# Side-chain changes at the interface of a minibinder with HspR

The target is the bacterial transcriptional repressor HspR.

Target sequence: MNEEKHRPRYVIHIAAELVGVKTHTLRYYERSGLVKPQRSPGNIRLYSEDDLETLRRVRNLMDDLGVNMAGVEVINNMLEKMTEMAREVDRLHAELRRLQQE

Starting binder sequence: GLDIDEDSTLDEVMKEADKFLDEYAKKGDKKQAKAIKKFLKEIKDDSDDLNDEELAKPIRFILKKADGGESPADVVNELAAFVLVYLLAKAS

Backbone model:
Amino acid sequence: MNEEKHRPRYVIHIAAELVGVKTHTLRYYERSGLVKPQRSPGNIRLYSEDDLETLRRVRNLMDDLGVNMAGVEVINNMLEKMTEMAREVDRLHAELRRLQQE
Amino acid sequence: GLDIDEDSTLDEVMKEADKFLDEYAKKGDKKQAKAIKKFLKEIKDDSDDLNDEELAKPIRFILKKADGGESPADVVNELAAFVLVYLLAKAS
């Protein structure tokens, strides 16, 4: 709505300070698709005021749930393994059906 | 132990999670348990029936760790982390 809230303003170190998190946390949030800061020439991340509002909401949610980034990584790894196991089970079932038909 | 197996529906899994969190709140972190319950309810209310196993499988896996001897606090922390990861994925 207000175009100034979407205007890129803050480099990662300033954004991290304004949100109250470490810069590696902001990189993780971007990797997770939660925030997509614009990039300047030279590929420098620039966060808008709207980006900061989103980041503060995520930080508050992590505080409410008592979760840190290490916990997030553990769960992400668990979910990836569960997906890979499901695919392997499907592959084995398909192979069994193929062998039973032959 | 918990009344959960591989055929448990999302509704059944959520009921068992609520029961586990209610028991944990009696002697553990009541505020954390309440927050997890609140967000699990919001996630379920927003979910599409087509996504039931995407929600049910991880929660079931985490709750079954209590049957395997993991402490209630560790199970609750894993539920909290799952809720966060899920909400982050949905917010994108």

All structures and outcomes are computational predictions, and none is measured in the laboratory.

## Binder helix 4 and its neighbours

The first variant combines V13I and E78A, and is predicted to reduce binding relative to the starting design, which remains the running best. Binder V13, in helix 1, has no stable target contact, while E78 in helix 4 only grazes target I75. The variant cannot be placed reliably on the target, and these sparse contacts do not explain why.

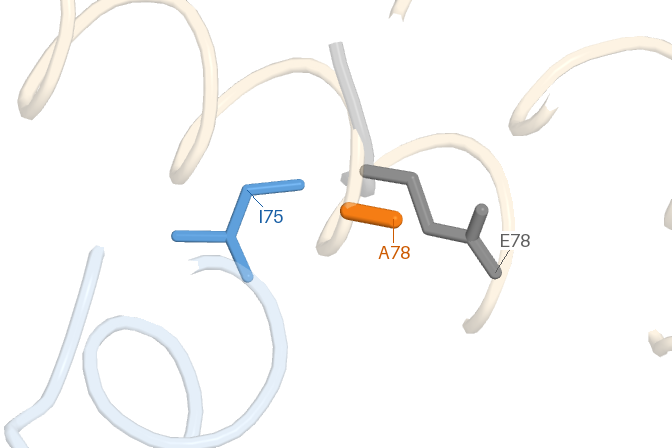
E78A beside target I75, with the old side chain in gray, the new one in orange and the target in blue. These views use one predicted model apiece and draw its polar contacts as dashes; the description keeps to bonds found in a majority of the models.

I62V with L84Y gives a far worse predicted binder. In the running best, binder I62 rests against target M78, and binder L84 sits among target L61, M62, V67 and V72. No dependable bound arrangement emerges for the variant. A large, hydroxyl-bearing ring may fit poorly in that aliphatic patch, although the shorter side chain at position 62 could also contribute.

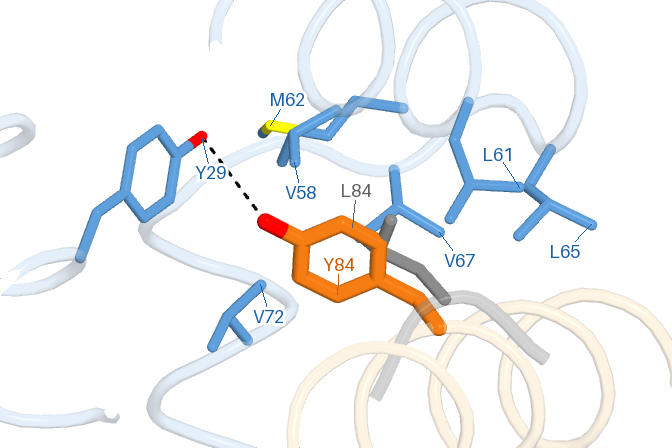
L84Y among target residues including V58, L61, M62, V67 and V72.

Versus the running best, V83F with A91S is predicted to bind worse. Binder V83 lies against target L65, whereas F83 finds no lasting partner, and binder L84 also loses target V67. Binder S91 keeps alanine's faint contact with target R57 but not the one with L34. Weaker packing around target L65 and V67 is a plausible cause.

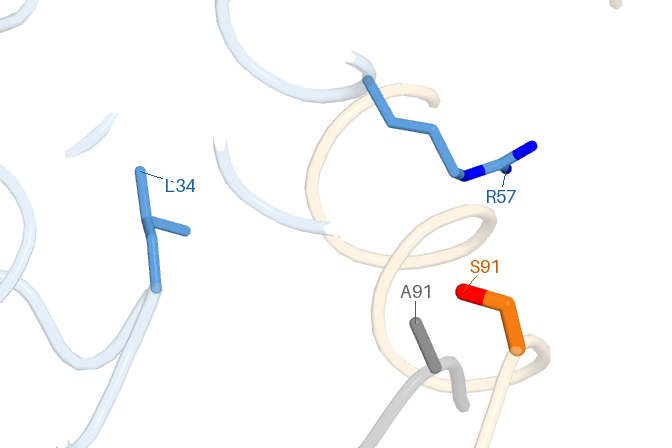
A91S near target L34 and R57.

With I62L and S92Y, predicted affinity stays about level, and neither change is kept. Binder L62 retains target M78 and adds I75. At the binder's C-terminus, S92 skims target S32 and G33, while Y92 forms a hydrogen bond to the backbone of target L34. The added contacts bring no evident net benefit.

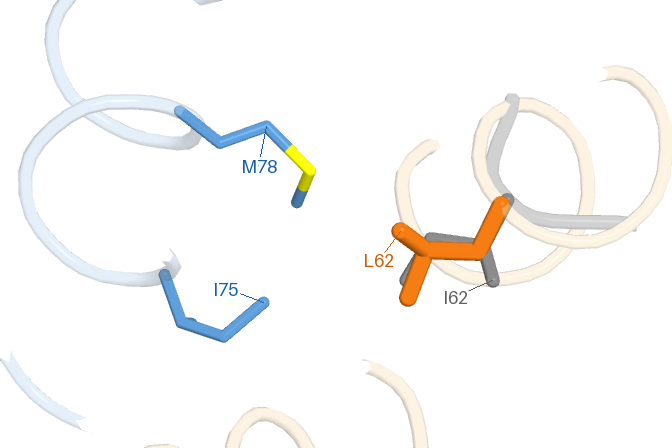
I62L beside target I75 and M78.

Modelling A80Y with A91E suggests much poorer binding. Binder A80 sits against target L65, and binder A91 lightly touches target L34 and R57. Tyrosine may need more room than the alanine site offers. Glutamate could in principle pair with the arginine, but the variant's placement is too uncertain to support such a salt bridge.

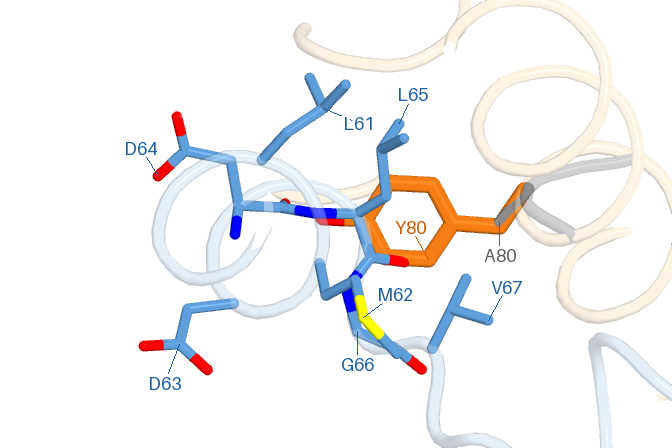
A80Y laid onto the earlier design's pose, with target residues L61 through V67.

Per the model, binding after L84I and L87F moves sharply downward. Both binder leucines contact target L61, and L84 also reaches target M62, V67 and V72. The replacements remain hydrophobic, yet no reliable complex forms in the prediction. Shape therefore seems to matter: isoleucine branches closer to the backbone and phenylalanine is bulkier, and either could disturb the fit.

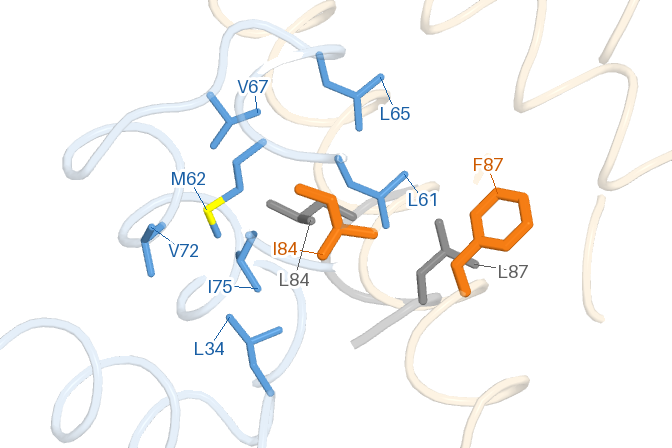
L84I and L87F with target residues including L61, M62, L65, V67 and V72.

For A81L with S92Q, the prediction is greatly reduced binding. Binder A81 nestles against target V67 and I75, whereas binder S92 is only marginally involved. The variant has no trustworthy pose from which to read new contacts. One possibility is that alanine permits a close approach of helix 4 that a larger side chain would disturb.

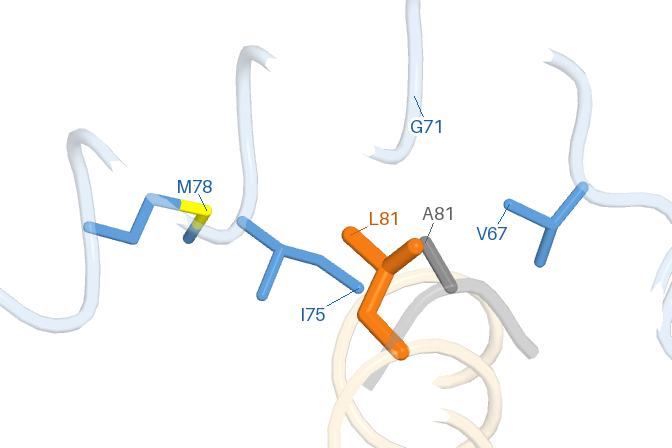
A81L with target V67, G71, I75 and M78.

## Contacts from binder helices 2 and 3

Q32F with F39L yields a much worse binder in the model, with no well-defined position on the target. Both binder residues lie in helix 2, where Q32 hydrogen-bonds to the backbone of target L65 and F39 covers target L61 and L65. A phenylalanine side chain cannot make that bond, and leucine offers less surface than the ring it replaces. Either loss could matter.

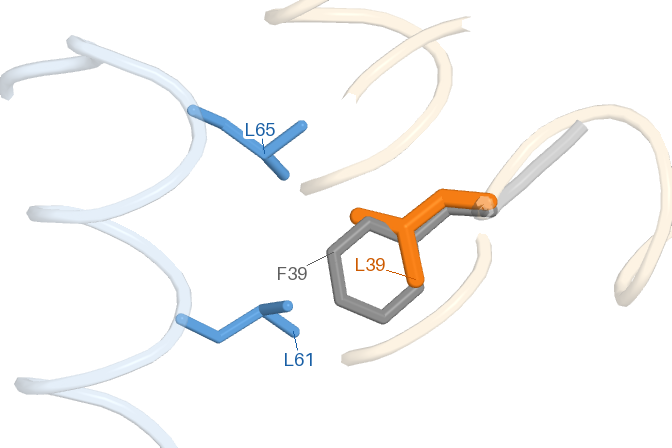
F39L laid onto the earlier design's pose, beside target L61 and L65.

Compared with the running best, P58F with F82N is expected to bind far worse. Binder P58 in helix 3 meets target L79, and binder F82 in helix 4 meets target I75 and L79. The new contacts cannot be assigned with confidence. Asparagine probably suits this nonpolar surface poorly, while a ring at position 58 may crowd it.

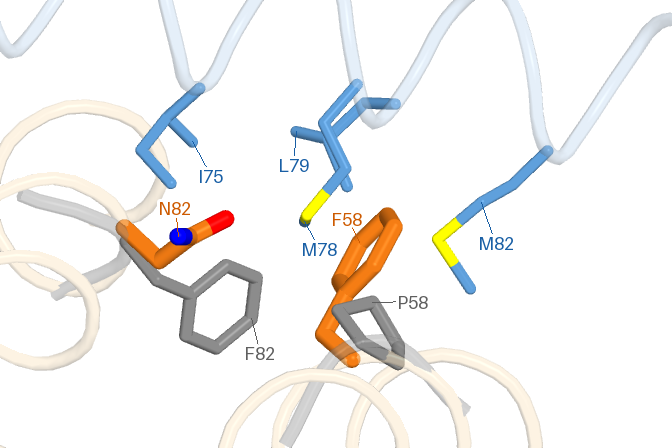
P58F and F82N laid onto the earlier design's pose, with target I75, M78, L79 and M82.

## The target surface from L61 to M82

Following E78F and S92H, affinity is expected to decrease. Binder F78 lies against target V74 and I75, where glutamate only brushed I75, and binder H92 has no consistent contact. Binder P58 gains target M82, and binder I62 gains target I75. The result runs against this added packing, so the contacts leave it largely unexplained.

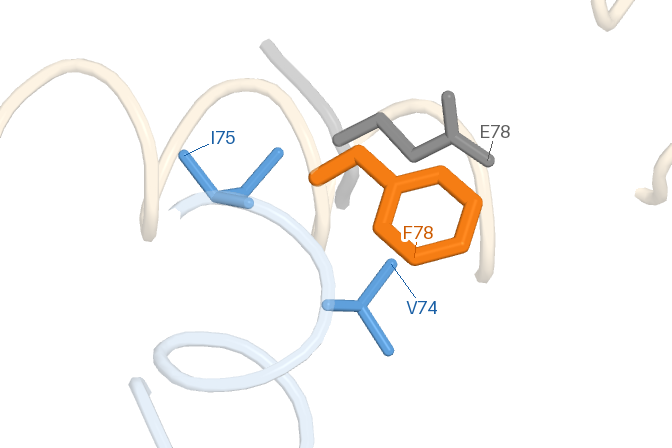
E78F beside target V74 and I75.

Evaluating E78Q with V83I in the model suggests better binding, and this variant becomes the running best. Binder Q78 engages target V74 and I75, binder I83 keeps valine's contact with target L65, and binder I62 gains target I75. Glutamine preserves glutamate's shape without its charge, which may suit the nonpolar neighbours, while isoleucine may fill the space by target L65 more fully. The two contributions cannot be separated.

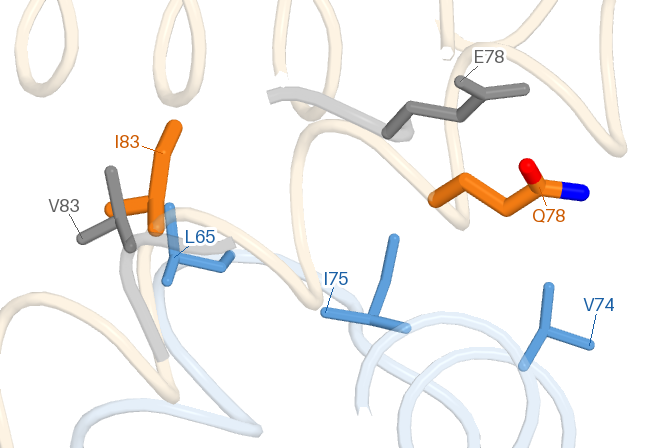
E78Q and V83I with target L65, V74 and I75.

Computed binding after N77L and L84V falls far below that of the new running best. Binder N77 lightly touches target G66 and N68, whereas L77 leans on target V67. Binder V84 keeps leucine's partners, target L61, M62 and V67, and adds V72. Elsewhere, binder V85 gains target N76, but binder I62 loses target I75 and binder Q78 loses target V74. The binder may be seated differently, although these contacts hardly explain so large a drop.

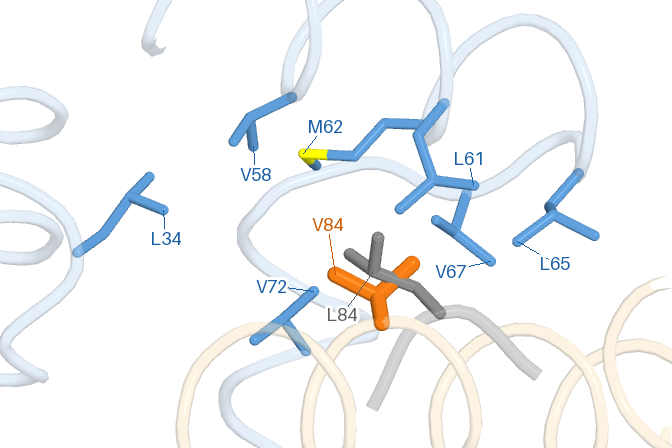
L84V among target residues including L61, M62, V67 and V72.

The next variant, K65L with F82D, is predicted to reduce binding severely. Binder K65 in helix 3 scarcely reaches target V74, while binder F82 presses against target I75. The model finds no convincing placement for the variant. As with asparagine earlier, a short polar group at position 82 probably replaces the ring poorly, and burying aspartate's charge would add a further cost.

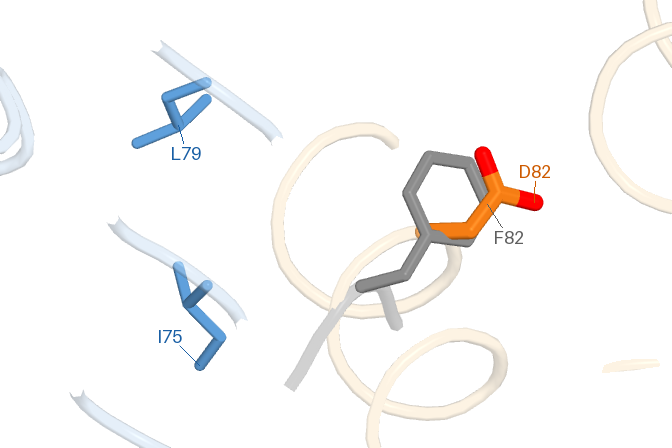
F82D beside target I75 and L79.

F61M with V85L makes a better predicted binder, and both changes are carried forward. Binder M61 keeps phenylalanine's partners, target M78 and M82, while binder L85 extends from target I75 to N76. Binder N77 and A80 now contact target V67, which binder L84 relinquishes, and N77 hydrogen-bonds to the backbone of target N68. Leucine's longer reach and greater helix propensity may help, as may methionine's flexibility.

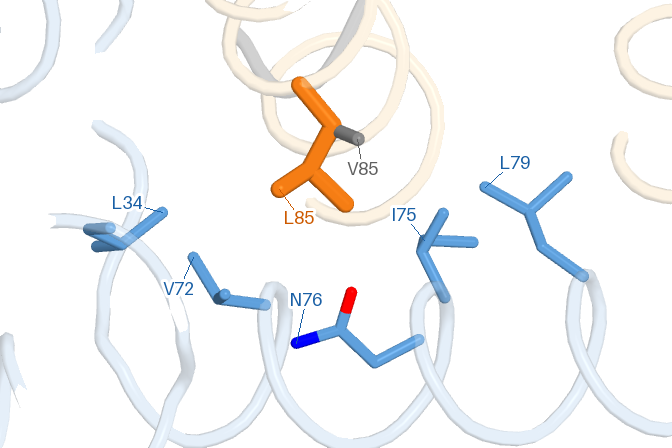
V85L with target L34, V72, I75, N76 and L79.

## The end of binder helix 4 and surrounding sites

Against the running best, L84I with A91G is modelled as binding far worse. Beforehand, binder L84 contacts target L61 and M62, and binder A91 just reaches target R57. Afterwards, the bound geometry is uncertain. Isoleucine may fit the leucine site badly, or glycine may loosen the end of the helix, and this variant alone cannot distinguish the two.

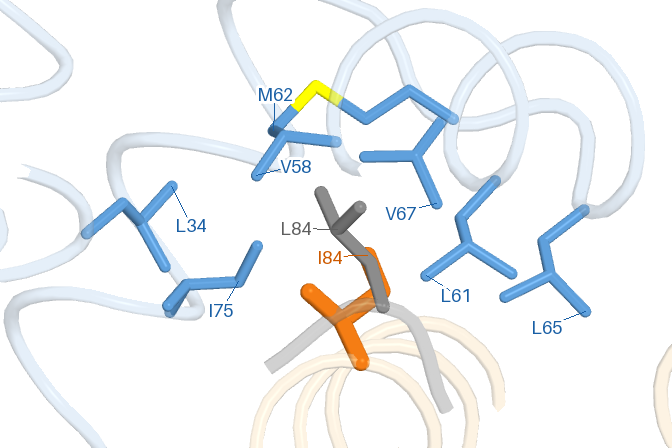
L84I among target residues including V58, L61, M62 and L65.

With K57E and A91G, affinity is expected to stay about the same, and the running best is retained. Binder residue 57 contacts target M82 with either charge, perhaps through its aliphatic stem. Binder G91 still grazes target R57, and binder L88 gains contact with that arginine. Unless K57E masks a cost, glycine is tolerated here, which points to L84I as the main liability in the preceding variant.

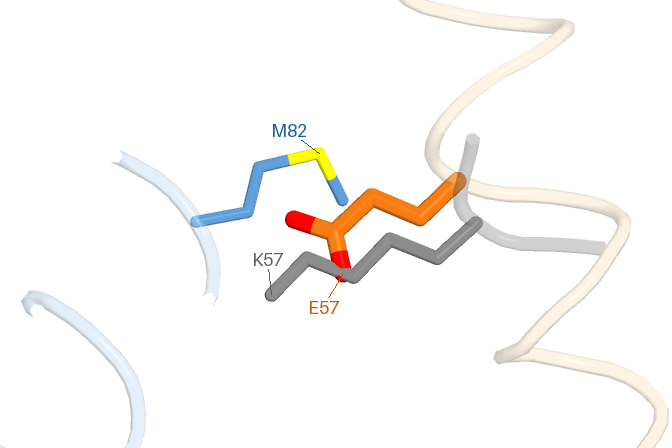
K57E beside target M82.

Modelling Q78F with L84V suggests poorer binding. Binder F78 keeps glutamine's partners, target V74 and I75, and adds G71. Binder V84 retains target L61 and M62, and binder L85 gains target L79. The contacts offer no clear explanation, though F78 and V84 each also appear in an earlier unfavorable variant.

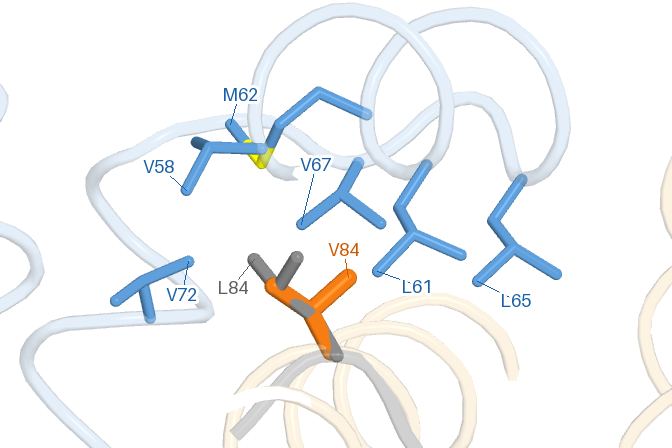
L84V with target V58, L61, M62, L65, V67 and V72.

Per the model, binding after N51E and L88I moves upward, and both changes join the running best. Binder position 51 lies in a loop and has no persistent target contact in either form. Binder L88 contacts target V58, whereas I88 spans target L34, R57, V58 and L61. Binder L84 adds target L34, V58 and V67, while binder N77 and A80 release V67 and N77 loses its hydrogen bond to target N68. Fuller packing by isoleucine is a plausible cause, though it is not tested alone.

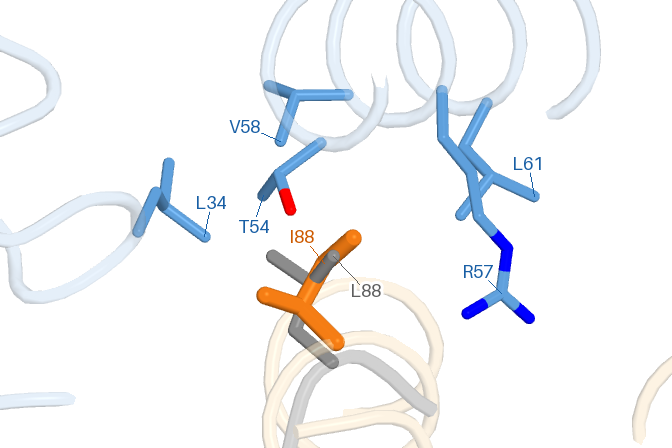
L88I with target L34, T54, R57, V58 and L61.

For A81F with L85S, the predicted result is greatly reduced binding. Binder F81 keeps target V72 and I75, loses G71, and reaches S32, L34 and L79. Binder L85 contacts target L34, V72, I75 and N76, but S85 merely brushes L34. Binder Q32 gains target G66, and binder N77 regains its hydrogen bond to target N68. However, binder K57, P58 and M61 lose target M82, L79 and M78, respectively. The ring may displace helix 3 from the target while serine gives up hydrophobic packing.

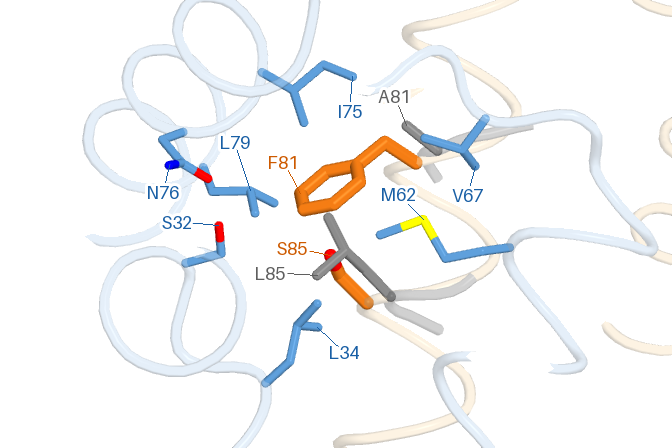
A81F and L85S with target residues including S32, L34, I75, N76 and L79.

## The whole interface

The best design overall carries E78Q, V83I, F61M, V85L, N51E and L88I. It is predicted to bind far better than the starting design, with a confidently modelled interface.

Final binder sequence: GLDIDEDSTLDEVMKEADKFLDEYAKKGDKKQAKAIKKFLKEIKDDSDDLEDEELAKPIRMILKKADGGESPADVVNQLAAFILLYLIAKAS

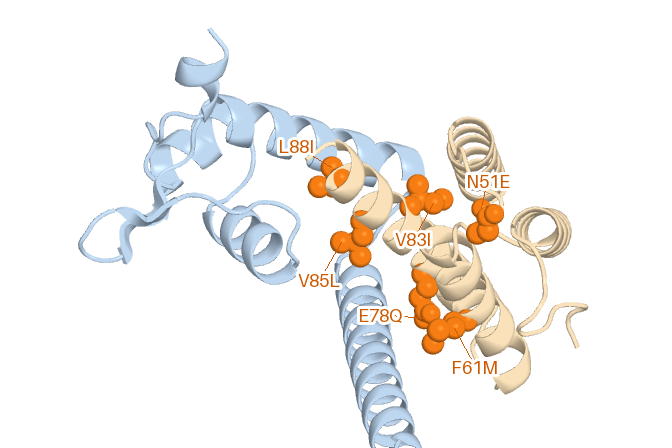
The final complex, with the target in pale blue, the binder in pale orange and side chains that differ from the start as orange spheres.

The predictions favor a largely hydrophobic, closely fitted face on binder helix 4. Leucine at position 84 lies against target L34, V58, L61, M62 and V67, and every variant replacing it fares worse. Around it, the favored binder residues are leucine at 85 for target L34, V72, I75 and N76, isoleucine at 88 for target L34, R57, V58 and L61, and phenylalanine at 82 for target I75. Binder I83 and L87 cover target L65 and L61, respectively. Small alanines at 80 and 81 and a neutral glutamine at 78 complete this face.

On the flanks, the favored design uses binder Q32 to hydrogen-bond to the backbone of target L65 and G66, and binder F39 to cover target L61 and L65. The nonpolar binder residues P58, M61 and I62 line the target helix bearing I75, M78, L79 and M82.

Because all changes come in pairs, preferences at single positions remain inferences. With that limit, the predictions argue against bulky side chains at binder positions 80 and 81, phenylalanine at 78, 83 or 87, short polar residues at 82 or 85, and even conservative replacements of L84. Extra contacts alone do not reliably improve predicted binding.